# Fitting a helical minibinder to a histidine kinase domain

A phenylalanine sat in the middle of the binding site, its aromatic ring flanked by aliphatic side chains on one side and arginines on the other. It belonged to the target, a Desulfobotulus protein containing a signal transduction histidine kinase dimerisation/phosphoacceptor domain. Against it lay a minibinder of 94 residues.

Target sequence: MSRQALKERLASGLMKSEMISLAQSRFIARAGYEIRNPMNGIIGMSALLLSTDLDEDQLECVEFITMCAYELLDIVNCFNELIHQDFLSTKE

Starting binder: NREERREQLLQYLKQGVLYVLGISYIQAQKEELEEKKKELEEFLEEDDDDDDDDELIKENIEQIDKDLKQLNKKEKKLVKAAKENLKEFKEFLR

This is the structural model for those sequences.
Amino acid sequence: MSRQALKERLASGLMKSEMISLAQSRFIARAGYEIRNPMNGIIGMSALLLSTDLDEDQLECVEFITMCAYELLDIVNCFNELIHQDFLSTKE
Amino acid sequence: NREERREQLLQYLKQGVLYVLGISYIQAQKEELEEKKKELEEFLEEDDDDDDDDELIKENIEQIDKDLKQLNKKEKKLVKAAKENLKEFKEFLR
């Protein structure tokens, strides 16, 4: 980046907006495998348990664990979608 | 009752995920600020190309340092709140 381009970005205030956008992009890249991978693992193991011979109490527990994992994934996905929608708006 | 306990359990889990997401976002903000500070510092090291913009660059570096201090404080508060939420969750599971 040239000094003239840097000067224009500093004078216009675009540097702060660019830092916010890059921080959002960096967060999106990390959140996927740091949170979704363990949640998908929980869902996968719960599905295997559901295919076994479970009593009524065990079935109820596994179904609740599964529901919790899906609800937590929804939180992660909604947060990422909000940030992603902002990125798409700037990109057109 | 049983449904109320399950809802409370889910709320502890949701709050925990929100703390983790918030802390992760602050860390990403700090990393971007540190990278931009490094970029600005590289421009200051160019002695032969010193024009009138060096003071503007230094002012921006100072603002980045102030922003990093605020993010460090916010991160410490979130980590403390996350630890308290975890303690309450562990007691609830008893």
């Amino acid at each position: 980046m040239s000094r003239q381009a840097l000067k224009e970005r500093l004078a216009s205030g675009l540097m702060k907006s660019e830092m916010i956008s890059l921080a959002q992009s960096r967060f999106i890249a990390r959140a996927g495998y740091e949170i979704r991978n363990p949640m998908n693992g929980i869902i996968g193991m719960s599905a295997l348990l559901l295919s076994t011979d479970l009593d009524e109490d065990q079935l109820e527990c596994v179904e609740f664990i599964t529901m919790c994992a899906y609800e937590l994934l929804d939180i992660v996905n909604c947060f990422n979608e909000l940030i992603h929608q902002d990125f798409l708006s700037t990109k057109e | 009752n049983r449904e109320e306990r399950r809802e409370q359990l889910l709320q502890y889990l949701k709050q925990g995920v929100l703390y983790v997401l918030g802390i992760s976002y602050i860390q990403a903000q700090k990393e971007e600020l540190e990278e931009k500070k490094k970029e600005l510092e590289e421009f200051l090291e160019e002695d032969d190309d010193d024009d009138d913009d060096d003071e503007l660059i230094k002012e921006n570096i100072e603002q980045i340092d102030k922003d990093l201090k605020q993010l460090n404080k916010k991160e410490k508060k979130l980590v403390k709140a996350a630890k308290e939420n975890l303690k309450e969750f562990k007691e609830f599971l008893r």

All structures here were predicted, and changes in binding were judged by a model's score for the interface rather than by experiment. A script chose the mutations and made each variant from the running best.

In the starting model, the binder's long first helix began beside the target's E60 and F64, crossed a hydrophobic patch including L72, I75 and that central phenylalanine, F27, and continued past R26 and M19. Its far end joined the binder's second helix in contacting the target's N-terminal segment.

## The flanks of the interface

The first variant combined L10I and Q29V. The binder's L10 had rested against the target's C68, and Q29, farther along the first helix, against A23. The result was a poorer predicted binder and was set aside. The model could not place it reliably, leaving no new contacts to interpret. Both new side chains branch close to the backbone, which tends to suit helices less well, but either mutation could have been responsible.

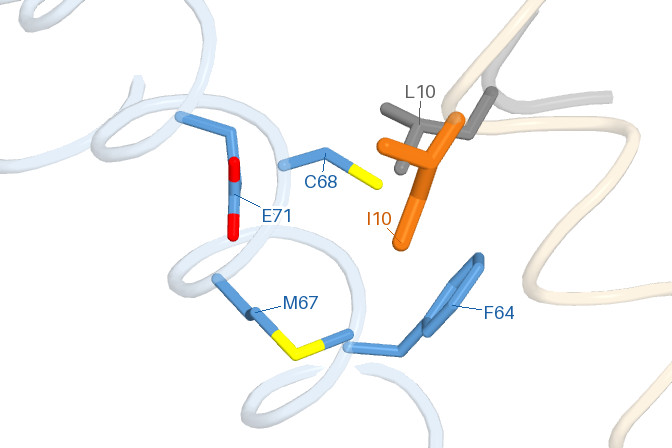
L10I near the target's F64, M67, C68 and E71, with the old side chain in gray, the new one in orange and target residues in blue. In every panel, a dashed line is a polar contact in that particular model; only those that persist from model to model count as bonds in the text.

D49N removed a negative charge from the binder's loop, where the aspartate had made no lasting contact with the target. The mutation was predicted to be harmless, though it brought no gain and was not kept. The asparagine also stayed free of the target, which probably explained the indifference. Nearby, the binder's F43 lost its contact with the target's S2.

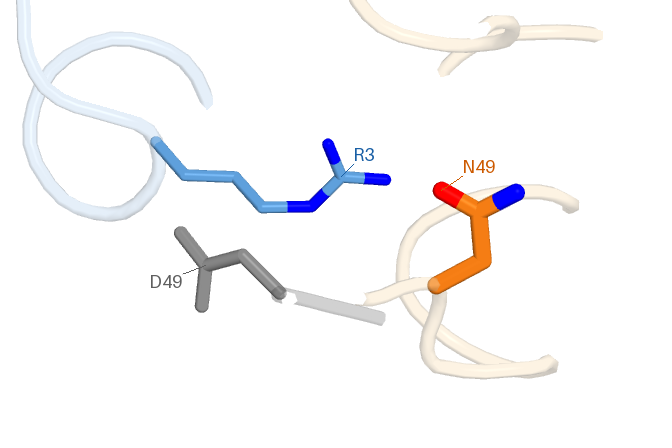
D49N near the target's R3, with the old binder laid onto the new pose.

F43Y and D54E both faced the target's N-terminus. The binder's F43 had touched S2, R3 and L6 and made a backbone hydrogen bond to R3, while D54, on the second helix, had formed a salt bridge with that arginine. By the score, the pair was neither superior nor inferior, and the starting design stayed. Y43 still lay against the target's R3 and L6 and hydrogen-bonded to the backbone of M1, whereas E54 found no steady partner. This end seemed tolerant, although a gain and a loss might have cancelled.

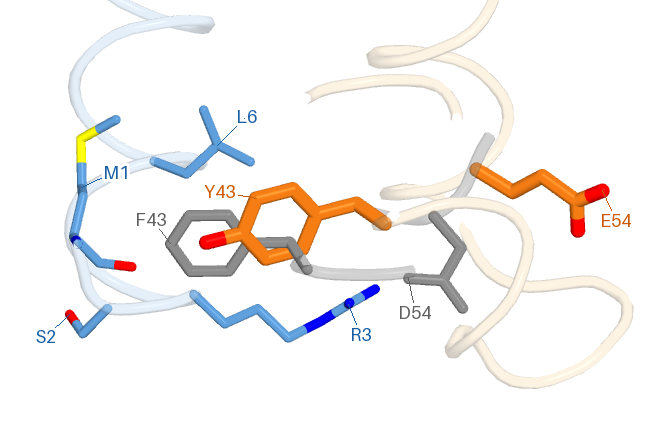
F43Y and D54E beside the target's M1, S2, R3 and L6.

At the opposite end, R6W replaced a binder arginine that had leaned on the target's E60 and F64 and formed a salt bridge with E60. The modelled interface deteriorated, and the mutation was dropped. No dependable arrangement of the complex emerged. One possibility is that the broad, rigid indole could not fit where a flexible side chain had lain.

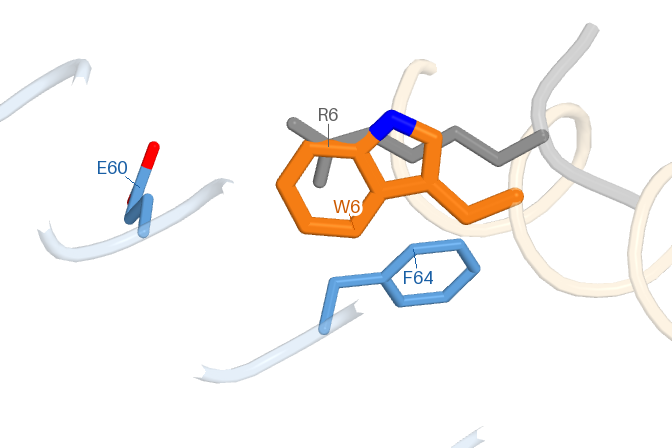
R6W next to the target's E60 and F64.

Next came E32D with D49Y. The binder's E32 had touched the target's L22 and A23 while pairing with R26, and D49 had no regular partner. This variant was inferior by the score and was discarded. Its position on the target was too uncertain to read. Aspartate may have held its charge too close to the nonpolar L22 and A23, or fallen short of R26, but the loop tyrosine could also have contributed.

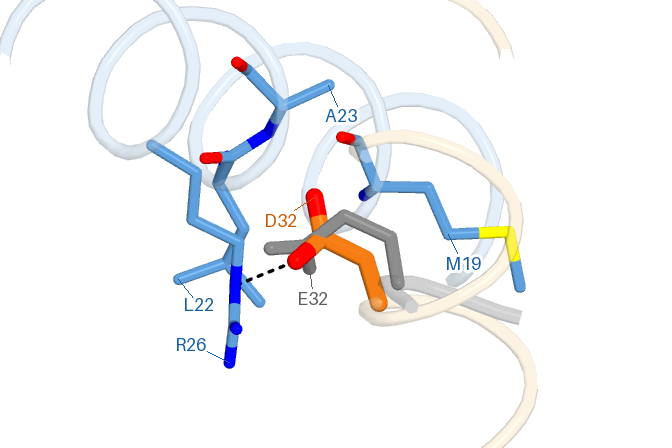
E32D among the target's M19, L22, A23 and R26.

## The hydrophobic stretch from F64 to F79

V17M arrived together with D52E, E55K and Q70K. The binder's V17 had touched only the target's L72, and the other three residues, all on the second helix, had made no persistent contact. The combination was a better predicted binder and became the running best, with all four mutations carried forward. M17 kept L72 and extended to the target's I35, I75 and V76, while the other new residues remained unengaged. A long, flexible side chain filling hydrophobic space was the likeliest explanation, though it was never separated from the changes in surface charge.

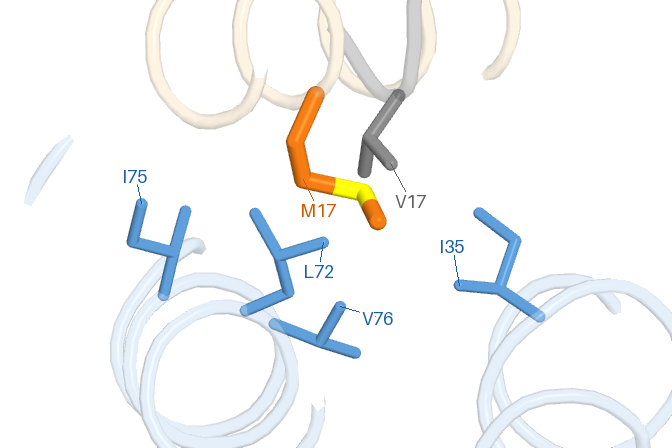
V17M with the target's I35, L72, I75 and V76.

One helical turn along, L21W was paired with the distant D54Q. The binder's L21 had nestled among the target's F27, I35, I75, V76 and F79, and D54 had paired with R3. The modelled interface deteriorated sharply, so neither mutation was kept. The model no longer settled on a trustworthy placement. Tryptophan was plausibly too large for the space around the leucine, though this variant alone could not exclude a cost from D54Q.

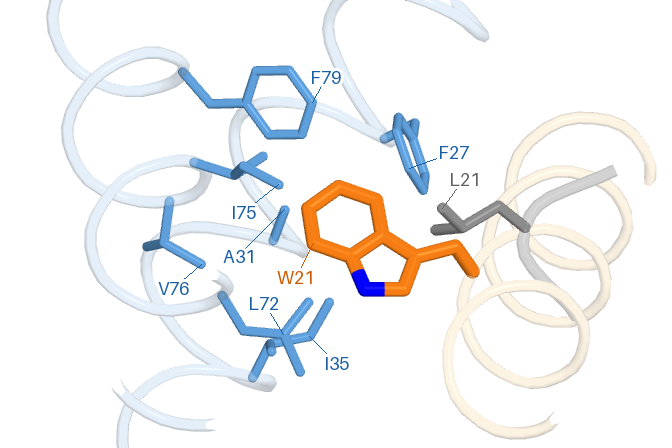
L21W amid the target's F27, A31, I35, L72, I75, V76 and F79.

L9G removed a binder side chain that had lain against the target's F64. It was predicted to be harmful and went no further. Glycine made no stable contact, and the binder's L13 also lost touch with the target's C68, although far away the binder's D47 gained a salt bridge with R3. Lost hydrophobic packing and glycine's tendency to loosen helices were both reasonable explanations.

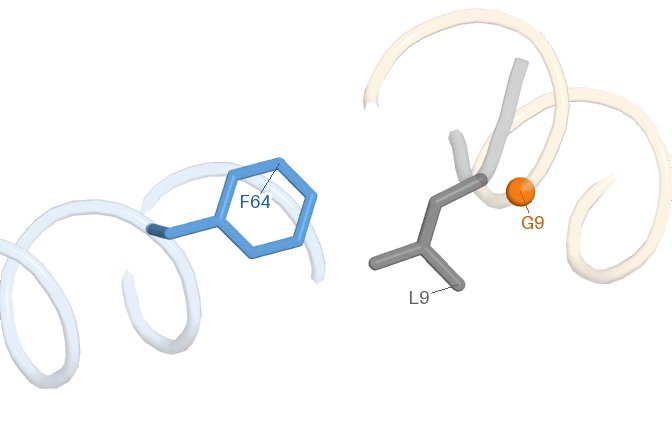
L9G opposite the target's F64.

## Salt bridges and their nonpolar neighbours

E32V put a small hydrophobic residue in place of the binder glutamate that had touched the target's L22 and A23 and paired with R26. The variant was far superior by the score and became the running best. V32 gave up the salt bridge and settled against the target's M19, L22 and A23, while the binder's E31 stopped packing against R26. Since this mutation came alone, the gain belonged to it. The patch apparently preferred a compact nonpolar partner to an acid, even with an arginine nearby and despite valine's modest helix propensity.

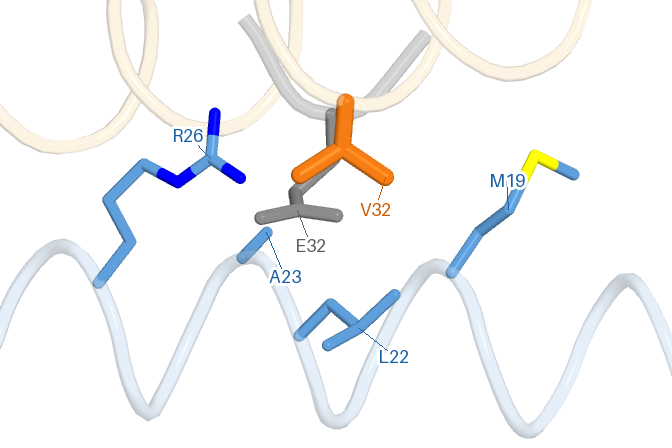
E32V facing the target's M19, L22, A23 and R26.

R2K exchanged one positive residue for another at the binder's tip, where arginine had formed a salt bridge with the target's E60. Predicted binding was about the same, and R2 was retained. Lysine made the same bridge, suggesting that either positive group would serve.

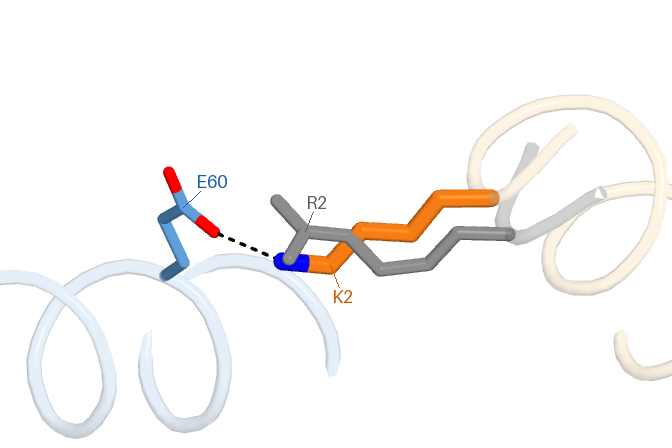
R2K beside the target's E60.

K14M and L21I were then made together. The binder's K14 had lain along the target's E71 and I75, pairing its charge with E71, and L21 had contacted F27, I35, I75, V76 and F79. This was a much poorer predicted binder, and the running best stood. M14 only grazed the target's L72 and I75, and I21 kept just F27 and I35. The binder's L10 also lost E71 and its M17 lost I75 and V76, although V32 gained contact with R26. The binder seemed to have eased away from the target helix bearing I75, whether through the missing salt bridge, the altered branching at position 21, or both.

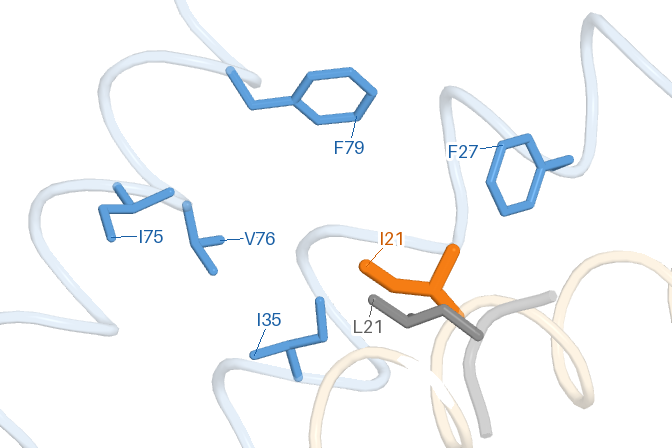
L21I with the target's F27, I35, I75, V76 and F79.

## Around F27 and M19

Another variant joined G22Q with L33N. The binder's G22 had scarcely reached the target's F79, while L33 had rested on M19. The modelled interface improved, and both mutations entered the running best. Q22 now lay against F79 and N33 still touched M19, though the binder's L21 lost the target's I35 and Q29 lost A23. Replacing a mid-helix glycine may have steadied the helix as well as adding contact, but neither mutation was tested alone.

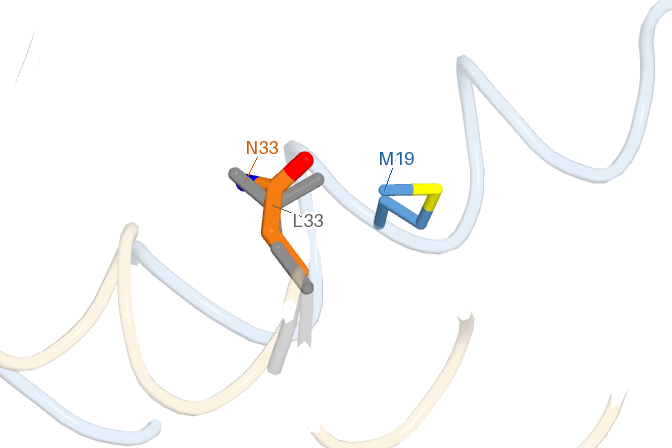
L33N next to the target's M19.

S24Y and V32Y added two aromatic rings to the binder. S24 had touched the target's F27, and V32 had covered M19, L22 and A23. Together they were predicted to be harmful and were not adopted. Y24 reached the target's F27, R30, E34 and I35, hydrogen-bonding to E34, while Y32 met E18, M19 and L22 but left A23. The binder's Q27 gained a hydrogen bond to R30, yet its A28 lost R26, E31 lost the bridge to R30, and N33 lost M19. One or both rings may have made their contacts by pushing neighbouring residues off the target.

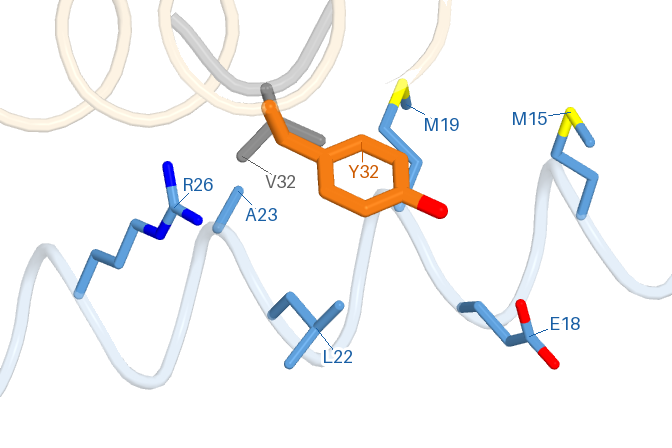
V32Y near the target's M15, E18, M19, L22, A23 and R26.

## The E60 edge and the surface beside F27

R2K was tried again on the updated binder, whose R2 still paired with the target's E60. The modelled interface neither improved nor deteriorated appreciably, so the arginine stayed. Lysine again preserved the salt bridge, consistent with little preference between the two shapes.

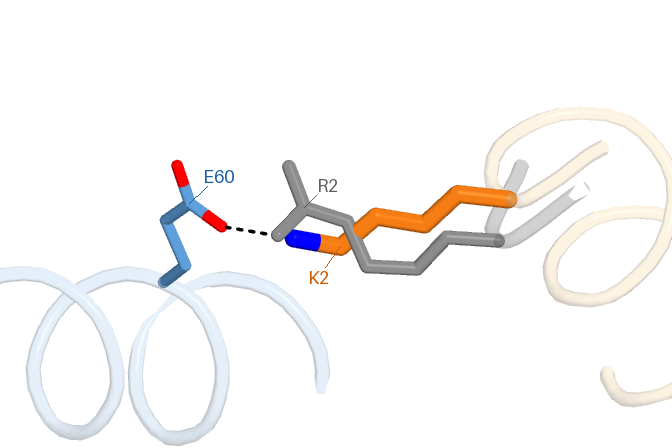
R2K and the target's E60.

S24M lengthened the binder serine whose only partner had been the target's F27. This mutation was predicted to be helpful and joined the running best. M24 kept F27 and added the target's R30, A31 and I35, and at the far end the binder's D53 gained a salt bridge with R3. Methionine probably covered nonpolar surface that serine could not reach. Tyrosine had reached much of that surface too, but because it came with V32Y, its own merit here remained unknown.

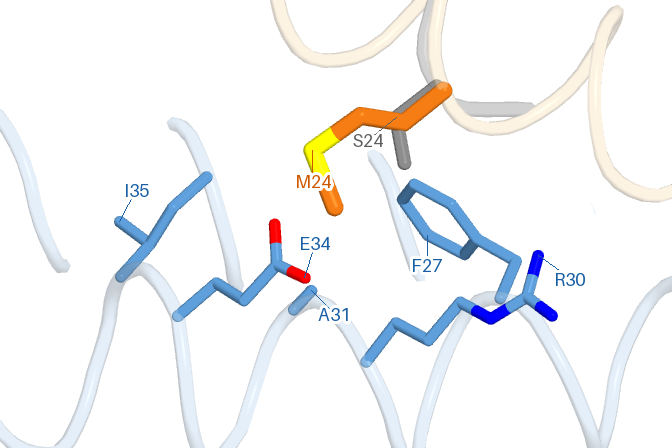
S24M among the target's F27, R30, A31, E34 and I35.

R6Q neutralised the binder arginine that had bridged to the target's E60 and touched F64. The variant was level with the running best by the score and was not taken up. Glutamine held on to F64 but lost E60. That salt bridge therefore looked dispensable, which pointed to bulk or shape as the earlier trouble with tryptophan.

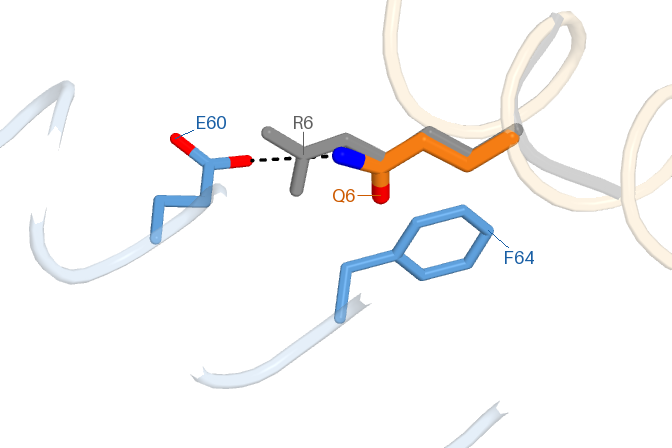
R6Q beside the target's E60 and F64.

## The target's arginines R26, R30 and R3

A28E, E31D, E35F and F43L came as a group. The binder's A28 had touched the target's A23, R26 and F27, E31 had paired with R26 and R30, E35 had paired with R26, and F43 had lain against M1, R3 and L6. The outcome was a comparable predicted binder, and none of the four was kept.

E28 touched F27 and bridged to both R26 and R30, D31 kept only R26, and F35 had no consistent partner. L43 stayed against R3 and L6, with a backbone hydrogen bond to R3. Elsewhere in the binder, Q27 gained a hydrogen bond to R30, L40 traded the target's L6 for L10, I57 lost L6, and D53 lost its bridge to R3. The new acid at position 28 may have compensated for the bridges lost nearby.

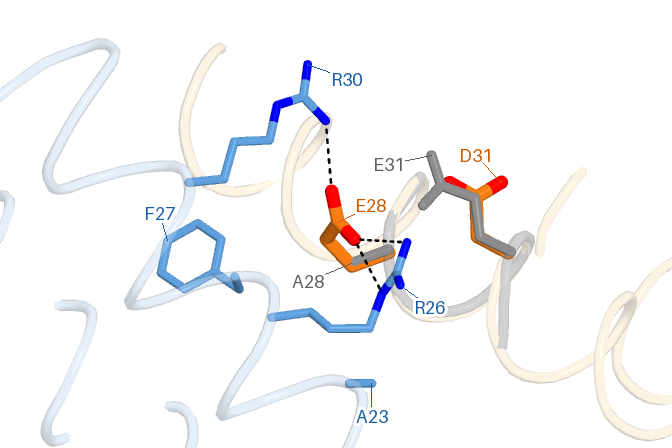
A28E and E31D facing the target's A23, R26, F27 and R30.

E31D was also made alone, shortening the binder glutamate that had paired with the target's R26 and R30. It was predicted to be harmless but no help, and E31 remained. Aspartate merely brushed R26. The binder's Q27 picked up a hydrogen bond to R30, and V32 took over from A28 in touching R26. The lost bridges were apparently worth little or easily compensated, as is common for flexible charges near water.

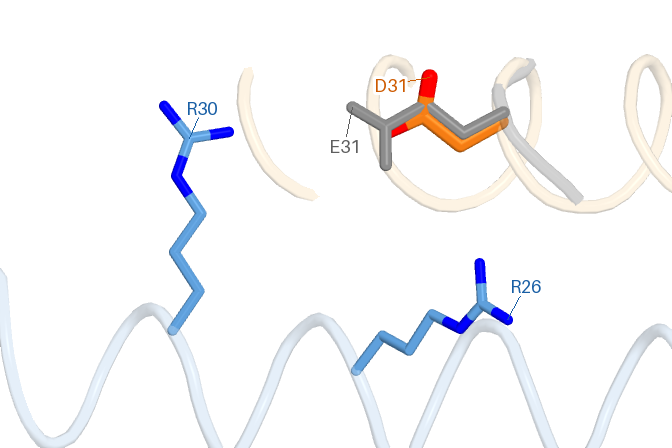
E31D with the target's R26 and R30.

D54Q, by itself, removed the charge through which the binder's D54 had paired with the target's R3. The modelled interface held about steady, and the running best was unchanged. Q54 made no lasting contact, the binder's D53 also let go of R3, and M17 lost the target's V76. This tolerance suggested that L21W had caused the earlier steep decline, although the binder had changed in between.

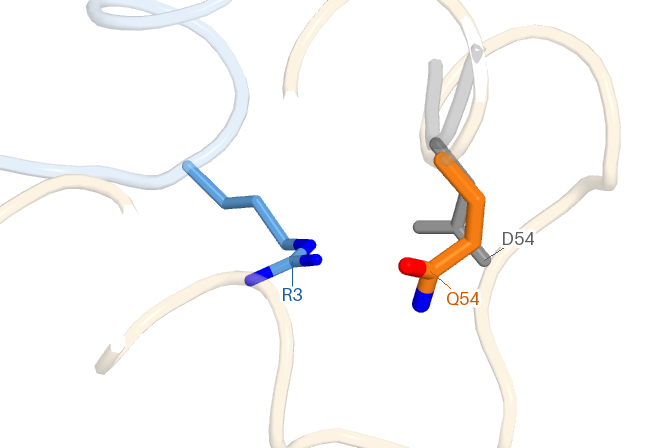
D54Q near the target's R3.

## What this target wants from a binder

The overall best was the design produced by S24M, which also carried V17M, G22Q, E32V, L33N, D52E, E55K and Q70K. It was a far better predicted binder than the starting design, and its interface was modelled with confidence.

Final binder: NREERREQLLQYLKQGMLYVLQIMYIQAQKEVNEEKKKELEEFLEEDDDDDEDDKLIKENIEQIDKDLKKLNKKEKKLVKAAKENLKEFKEFLR

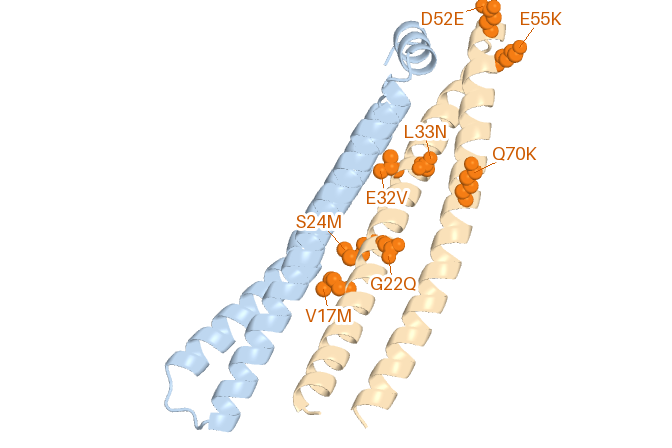
The whole final complex, with the target in pale blue, the binder in pale orange and the side chains that differ from the start as orange spheres.

The predictions favored a continuous hydrophobic face along the binder's first helix. Leucines at positions 9, 10, 13, 18 and 21 followed the target from F64 to F79, while Y25 and A28 lay against F27. The clearest single gains came from a compact nonpolar valine at binder position 32, facing M19, L22 and A23, and a flexible methionine at 24, beside F27 and I35. Methionine at 17 and glutamine at 22 also added packing, though each was favored only as part of a combination.

The charged edges were more forgiving. Binder position 2 accepted lysine, position 43 accepted tyrosine or leucine alongside other mutations, and the salt bridges from positions 6, 31 and 54 could each be lost with little change in predicted binding. The bridge from the binder's K14 to the target's E71 was never shown to be expendable, so the predictions favored keeping it, along with leucine at 21, where both variants bearing a replacement fared far worse.

The changes to avoid, by these predictions, were glycine at binder position 9 and tryptophan at 6. Less certainly, because they came in pairs, the same went for tryptophan or isoleucine at 21, aspartate or tyrosine at 32, and L10I with Q29V. Across the centre of the site, the models favored nonpolar side chains sized to the available space.